User: The target is a bacterial 2'-5' RNA ligase, and the binder is a nanobody.

Target: MFSDFLDLDATYPAELRDFREWHKGTPYFGFWAVEVSNPACLNKIEMYQEHLSDELHGGYARQPHITLAPAGLLADNHLPRDSVARQVEQLKKRSFRAFPLQLSGCNSFAVCPYLQIRDPLGNLDHIRECLGSIAEADNASGYTPHVTLGFYNQAYNPADIVEKIAEIRSYDISFMATEIVFAQYETRDVQGPYQVLHRIRLSSPDA

Starting nanobody: QVQLVESGGGLVQPGRSLRLSCAASGYINSFSLLAWYRQAPGKQRELVASILGPTFREYADSVKGRFTISRDNGKNTVYLQMNSLKPEDTAVYYCNVFGVKYWGQGTQVTVSS

Predicted starting complex, target first:
């Protein structure tokens, strides 16, 4: 369950600053995601955020979501808006159906704890493969679907974090993914909210 | 305690190549922005190259066309291929998960005749 995380010497504290050397003045970064709006899921996310609040930076404002793929800095010399619009239209033509997901137990990356997403039918990977084809990118490997809870404020012993996570009984929540979104966030605020630019409604499953 | 280990530096003549490696230990999300920075004596640390997911690569203007960042999905390793090296590329090179406060020891690259 935590084998990779427990191999760390310590968690990585996030630096909360404007990374101008990265974005070079480009104000928005774009990405593809599934939003998490199911009320029971939101309650579980908030419960873990509160439980870990001493270990996480305050001010985490990015709304609950499952990242499908990063896309790029939104600028004519990186990822132009007309390229995004074309990609959205191509993705709509695939006519993906709404599909079930599960919000599962808490785990952690080096920089952030997260709630795991289980995808029993493999739809997230399938959508990512389609996005890769549309953007001419290989999205095939290394994907861990998750909902980020926040960013660590200091270096902590991973075993202490696991022990704290274990104070809450794990339980799964089933929900439906009904939309894919393309969203942007402000590059100057690493914890800032995202704005949805495009929504792609998934078709109802067959009865 | 940082778990990013840089290697592959050395002394080389101008025009030659080096390949730097960065072993990232622990559980690093594939959507983490990984980066190479460098710091020459008396100067501020500067971003050289960054990689995010399968498609995003960004380079400093001074290295564009000469340096290539890549990652090995199976080994949690990030590489920097440095071609056509110039004396002004002399620095200690660091890899980092973007947004992390801590830095490793780095690897020295010296380009000198």

Where is the site?

Reply: It spans the target's N-terminal region, including Y12 and W22, and the strands and loops around P70, F109 and D138. All structures and binding effects here are computed, not measured. Numbering is sequential along each chain, not an antibody scheme. Positions refer to the nanobody, and names like W22 to the target.

User: What happens with G to R at position 26, I to T at 28, F to P at 98 and G to S at 99?

Reply: This step is predicted to be strongly deleterious, leaving no reliable pose. Originally, in CDR1, 26 grazes D4 and 28 rests on Y12. In CDR3, 98 contacts F19 and W22, while 99 hydrogen-bonds to E15, backbone to backbone. Any replacement could be responsible. The starting design remains the baseline, our best so far.

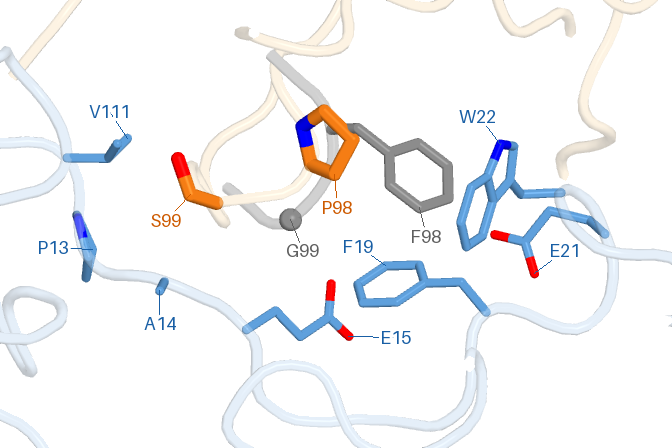
Positions 98 (F to P) and 99 (G to S) overlaid on the baseline pose near E15, F19 and W22, with old side chains gray, new ones orange and target residues blue. Each close-up shows one of several predicted models, with close polar atoms joined by dashes; some don't hold up in repeat predictions, and the text doesn't count them.

User: And G to S at 99 with V to E at 100?

Reply: Predicted binding is greatly reduced, again without a dependable pose. The valine lies against Y12, where a charge may fit poorly, but the serine is equally suspect.

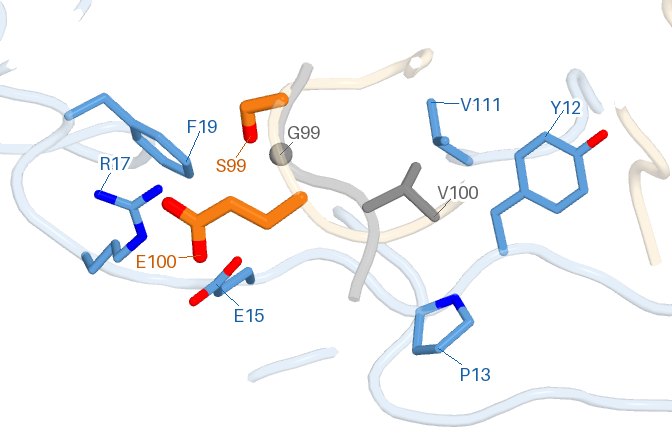
Positions 99 (G to S) and 100 (V to E) overlaid on the baseline pose near Y12 and E15.

User: What about G to L at 26, T to S at 55 and G to D at 99?

Reply: They are predicted to be very harmful, and no credible complex emerges. The threonine, in CDR2, contacts A137. Aspartate at 99 might be repelled by E15, though its effect is not isolated.

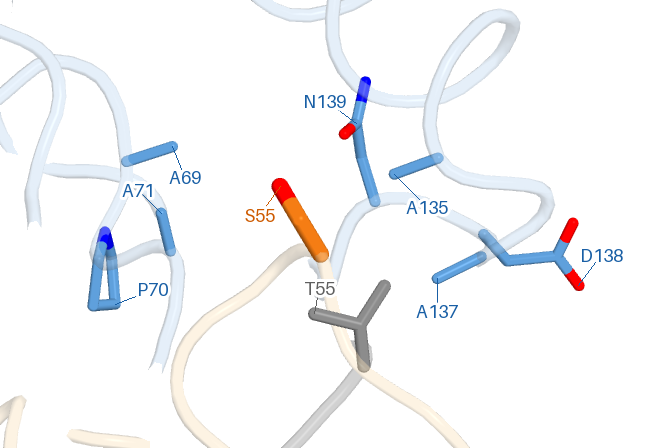
Position 55 (T to S) near A137 and D138.

User: How do Y to S at 27 and E to T at 58 fare?

Reply: Predicted binding is reduced, and the pose changes. The tyrosine contacts D4 and F109 and bonds to A110 through its backbone, whereas serine only brushes S141. Position 58 trades a salt bridge with K24 for a hydrogen bond to Y12. Losing either anchor could explain the shift, so the baseline stays.

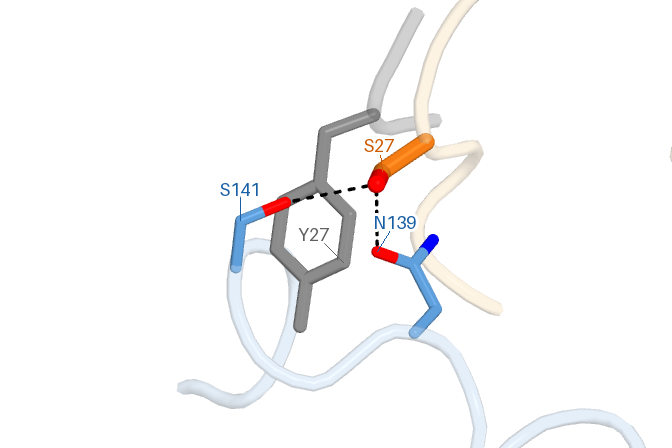
Position 27 (Y to S) near N139 and S141, with the old binder overlaid on the new pose.

User: What of F to I at 56 and G to F at 99?

Reply: The pair is predicted to be beneficial and becomes the baseline. Position 56 moves from W22, F29 and L73 onto P70, A71 and G72. Phenylalanine at 99 keeps the E15 backbone bond and adds contact with F19 and V190, while framework positions 25 and 37 gain bonds to Y12 and E21. Better nonpolar packing at either replacement may contribute.

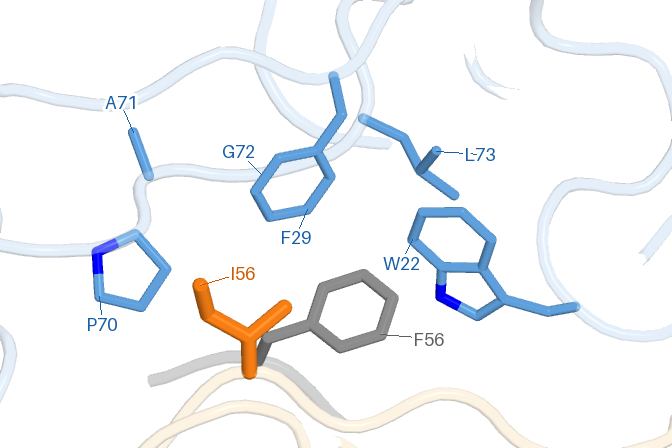
Position 56 (F to I) among W22, F29, P70, A71, G72 and L73.

User: Suppose we take L to K at 52, I to M at 56, F to A at 99 and K to S at 101?

Reply: Predicted binding falls sharply, with no trustworthy pose. Lysine would put a charge against nonpolar F29 and P70, and alanine removes the ring beside F19. Packing of 56 on P70, and of 101 on A14 and E15, is also at stake. The baseline holds.

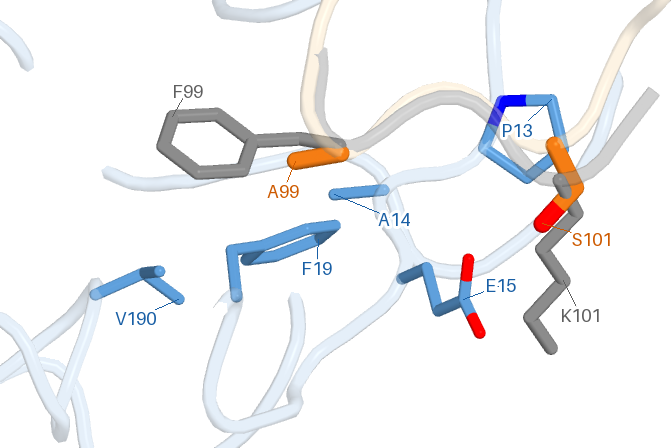
Positions 99 (F to A) and 101 (K to S) overlaid on the baseline pose near A14, E15 and F19.

User: And T to R at 55, I to Y at 56 and Y to F at 102?

Reply: These are predicted to be harmful and are dropped. Position 55 shifts from A137 to E136, and 102 keeps P13 while adding A155. Tyrosine at 56 contacts L73 instead of P70, A71 and G72, suggesting that a ring fits that recess less well.

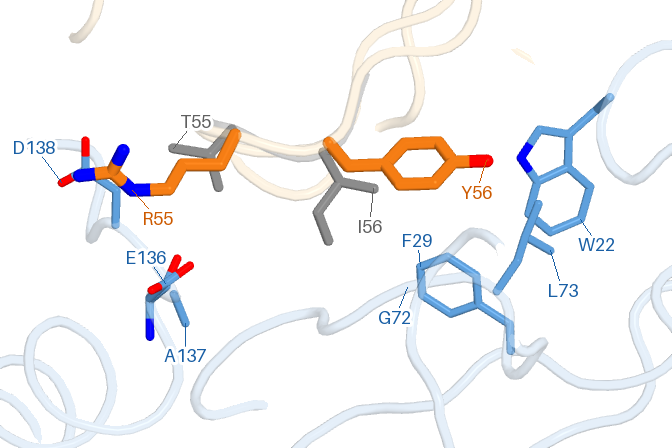
Positions 55 (T to R) and 56 (I to Y) near G72, L73, E136 and A137.

User: What do L to I at 52 and R to T at 57 do?

Reply: Predicted binding is improved, and both carry forward. Position 52 retains F29 and P70 and now also reaches W22, so isoleucine's branching may suit this hydrophobic patch. Neither residue at 57 makes lasting contact, though an indirect effect is possible.

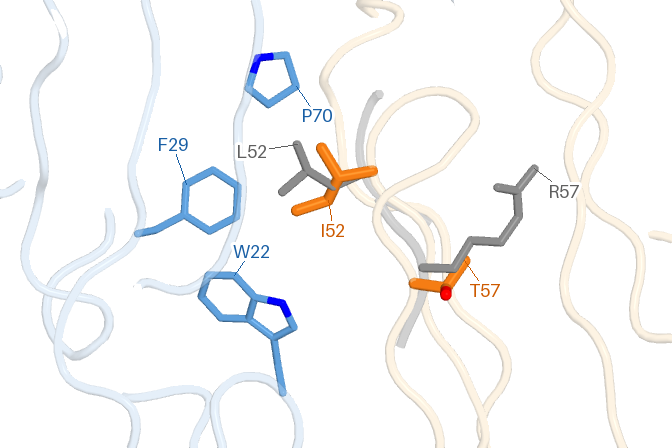
Positions 52 (L to I) and 57 (R to T) with W22, F29 and P70.

User: How about E to N at 58 and V to T at 100?

Reply: The step is predicted to be neutral, so the baseline stands. Position 58 exchanges L73 contact and an H78 hydrogen bond for a bond to the W22 backbone, perhaps an even trade. Threonine, shaped much like valine, still rests on Y12.

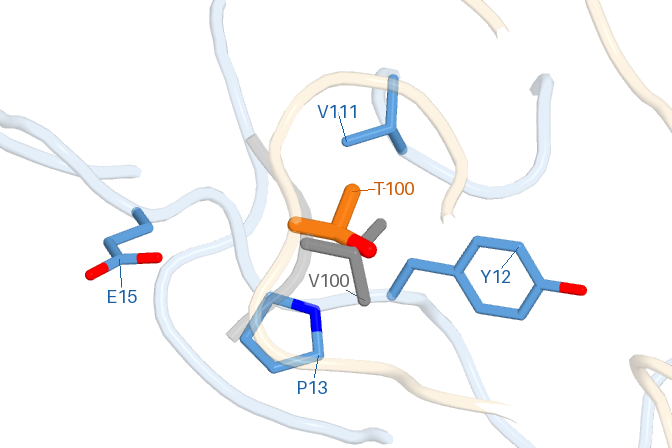
Position 100 (V to T) near Y12 and V111.

User: And those two replacements plus P to G at 54 and F to G at 98?

Reply: This combination is predicted to be helpful, and all four enter the baseline. Position 54 goes from touching D138 to bonding with it through the backbone, which proline, lacking an amide hydrogen, cannot do as a donor. Position 58 again bonds to W22, 100 now meets V111, and 98 loses F19 and W22. Compared with the previous step, the glycines make the difference, though their shares are unknown.

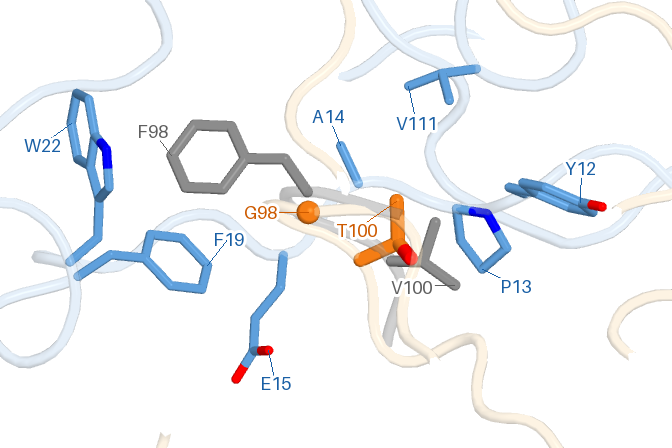
Positions 98 (F to G) and 100 (V to T) near Y12, F19, W22 and V111.

User: What follows from Y to R at 27, S to E at 32 and L to I at 33?

Reply: Predicted binding improves, giving a new baseline. Arginine keeps D4, F109 and the A110 backbone bond, loses S108, and hydrogen-bonds to Y114 instead of T144. Position 32, previously without steady contact, grazes V111, and 33 stays on W22. These contacts do not clearly explain the gain.

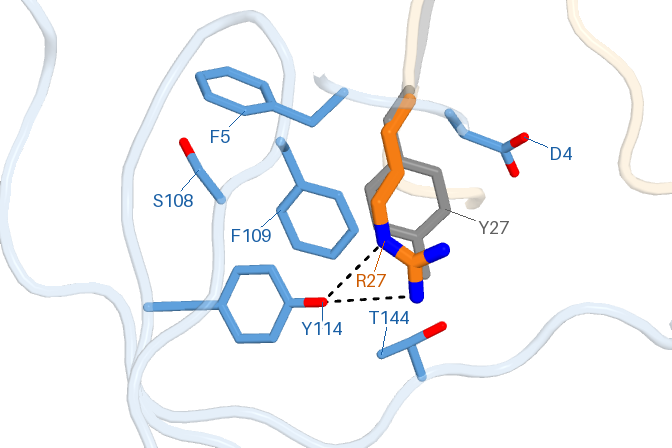
Position 27 (Y to R) near D4, F109, Y114 and T144.

User: What about G to S at 53, N to G at 58, Y to N at 59 and F to V at 99?

Reply: The set is predicted to be severely deleterious, yielding no convincing pose, and is discarded. In the baseline, 53 skims D138, 58 and 59 bond to W22 and K24, and 99 lies against F19 and W22. Losing that ring may matter, particularly with the one at 98 already gone.

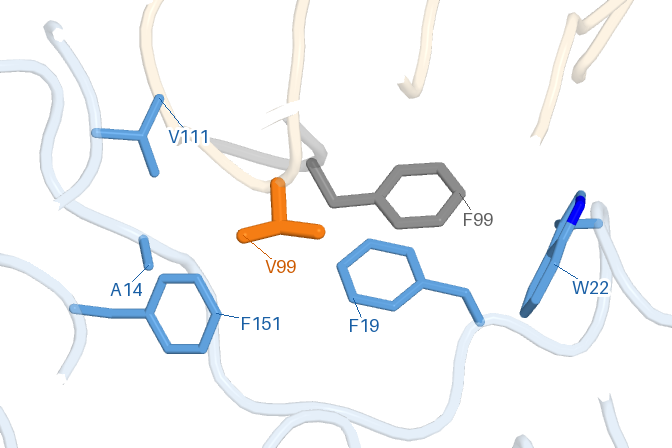
Position 99 (F to V) overlaid on the baseline pose near F19 and W22.

User: And G to L at 54 with N to Y at 58?

Reply: Predicted binding is essentially unchanged, and so is the baseline. Leucine preserves the backbone bond to D138 and adds packing there and on A140. Tyrosine swaps the W22 bond for one to the L73 backbone and touches H78. Both positions seem tolerant of larger residues.

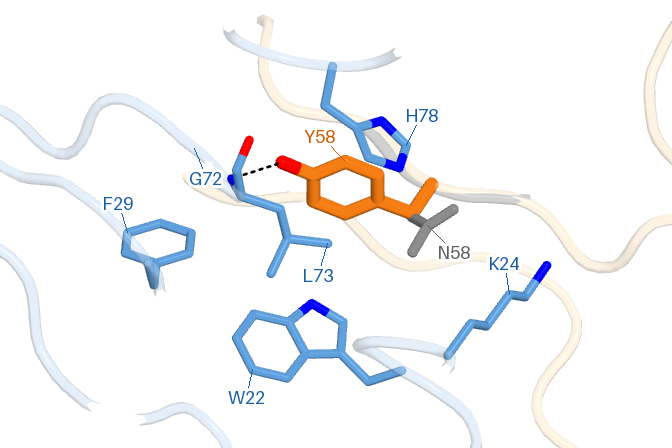
Position 58 (N to Y) near W22, L73 and H78.

User: How do R to Y at 27 and N to S at 29 compare?

Reply: They are predicted to be harmless but no better, so neither is kept. Tyrosine holds arginine's contacts and regains the T144 bond, while 29 stays on F109. Apparently either large residue serves at 27, which cautions against crediting arginine with the earlier gain.

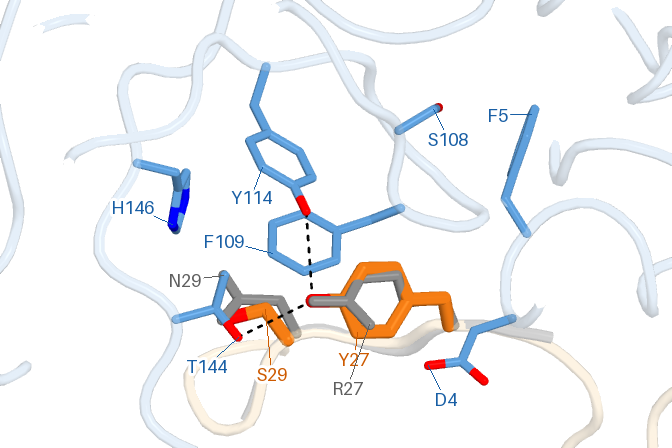
Positions 27 (R to Y) and 29 (N to S) near D4, F109, Y114 and T144.

User: What happens with S to N at 30, F to Q at 31 and T to Y at 55?

Reply: Predicted binding drops steeply, no pose is reliable, and the baseline remains. Positions 30 and 55 make only glancing contacts, but the phenylalanine nestles among T67, L68, A69, P70, R128 and Y143. Polar glutamine there is a plausible, unproven cause.

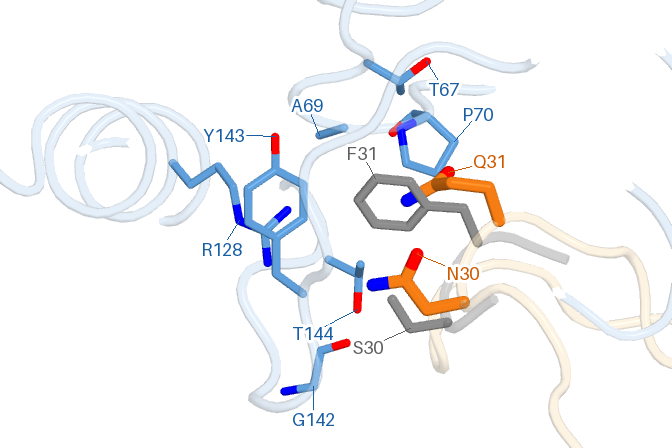
Positions 30 (S to N) and 31 (F to Q) overlaid on the baseline pose near T67, P70, R128 and Y143.

User: And R to G at 27, F to A at 99 and T to V at 100?

Reply: This is predicted to be highly harmful, with no settled pose. It removes the side chains lying against D4 and F109, and against F19 and W22. Threonine at 100 contacts Y12 through A14 and V111, but valine is tolerated in earlier designs, so the two truncations seem likelier causes.

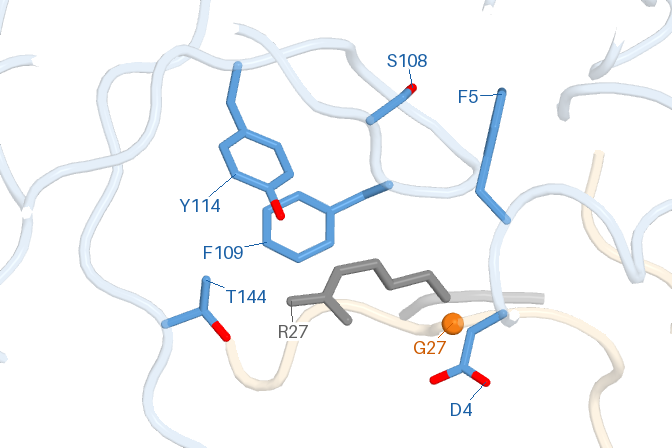
Position 27 (R to G) overlaid on the baseline pose near D4, F109 and Y114.

User: Which design is best overall?

Reply: The baseline reached with the replacements at 27, 32 and 33. Its predicted binding is far better than the start's, with a confidently modelled interface.

Final nanobody: QVQLVESGGGLVQPGRSLRLSCAASGRINSFEILAWYRQAPGKQRELVASIIGGTITNYADSVKGRFTISRDNGKNTVYLQMNSLKPEDTAVYYCNVGFTKYWGQGTQVTVSS

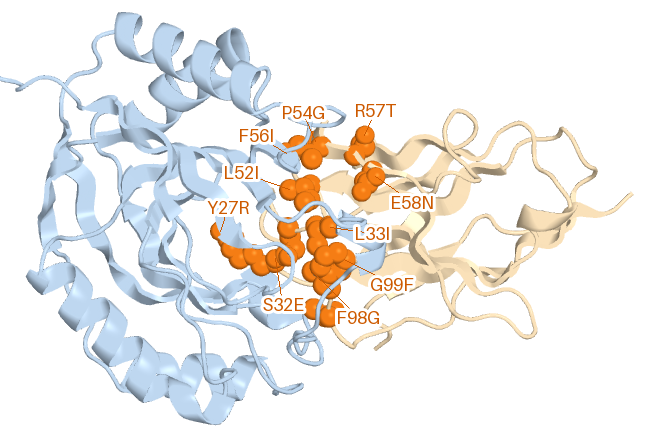
The final complex, with the target pale blue, the nanobody pale orange and side chains differing from the start as orange spheres.

User: So what does this target want?

Reply: With the caveat that replacements always come in groups, the predictions favor phenylalanine at 31 beside P70 and Y143, and at 99 against F19 and W22. They favor isoleucine at 52 and 56 on the F29 and P70 patch, a branched aliphatic residue at 33 on W22, and arginine or tyrosine at 27 beside F109. Backbone bonds from 27, 54, 59, 99 and 101 tie the loops to the target, while 54, 58 and 100 accept some side-chain variety. The predictions disfavor small residues at 27, serine, aspartate, alanine or valine at 99, and probably a ring at 56, a charge at 52 or a polar residue at 31.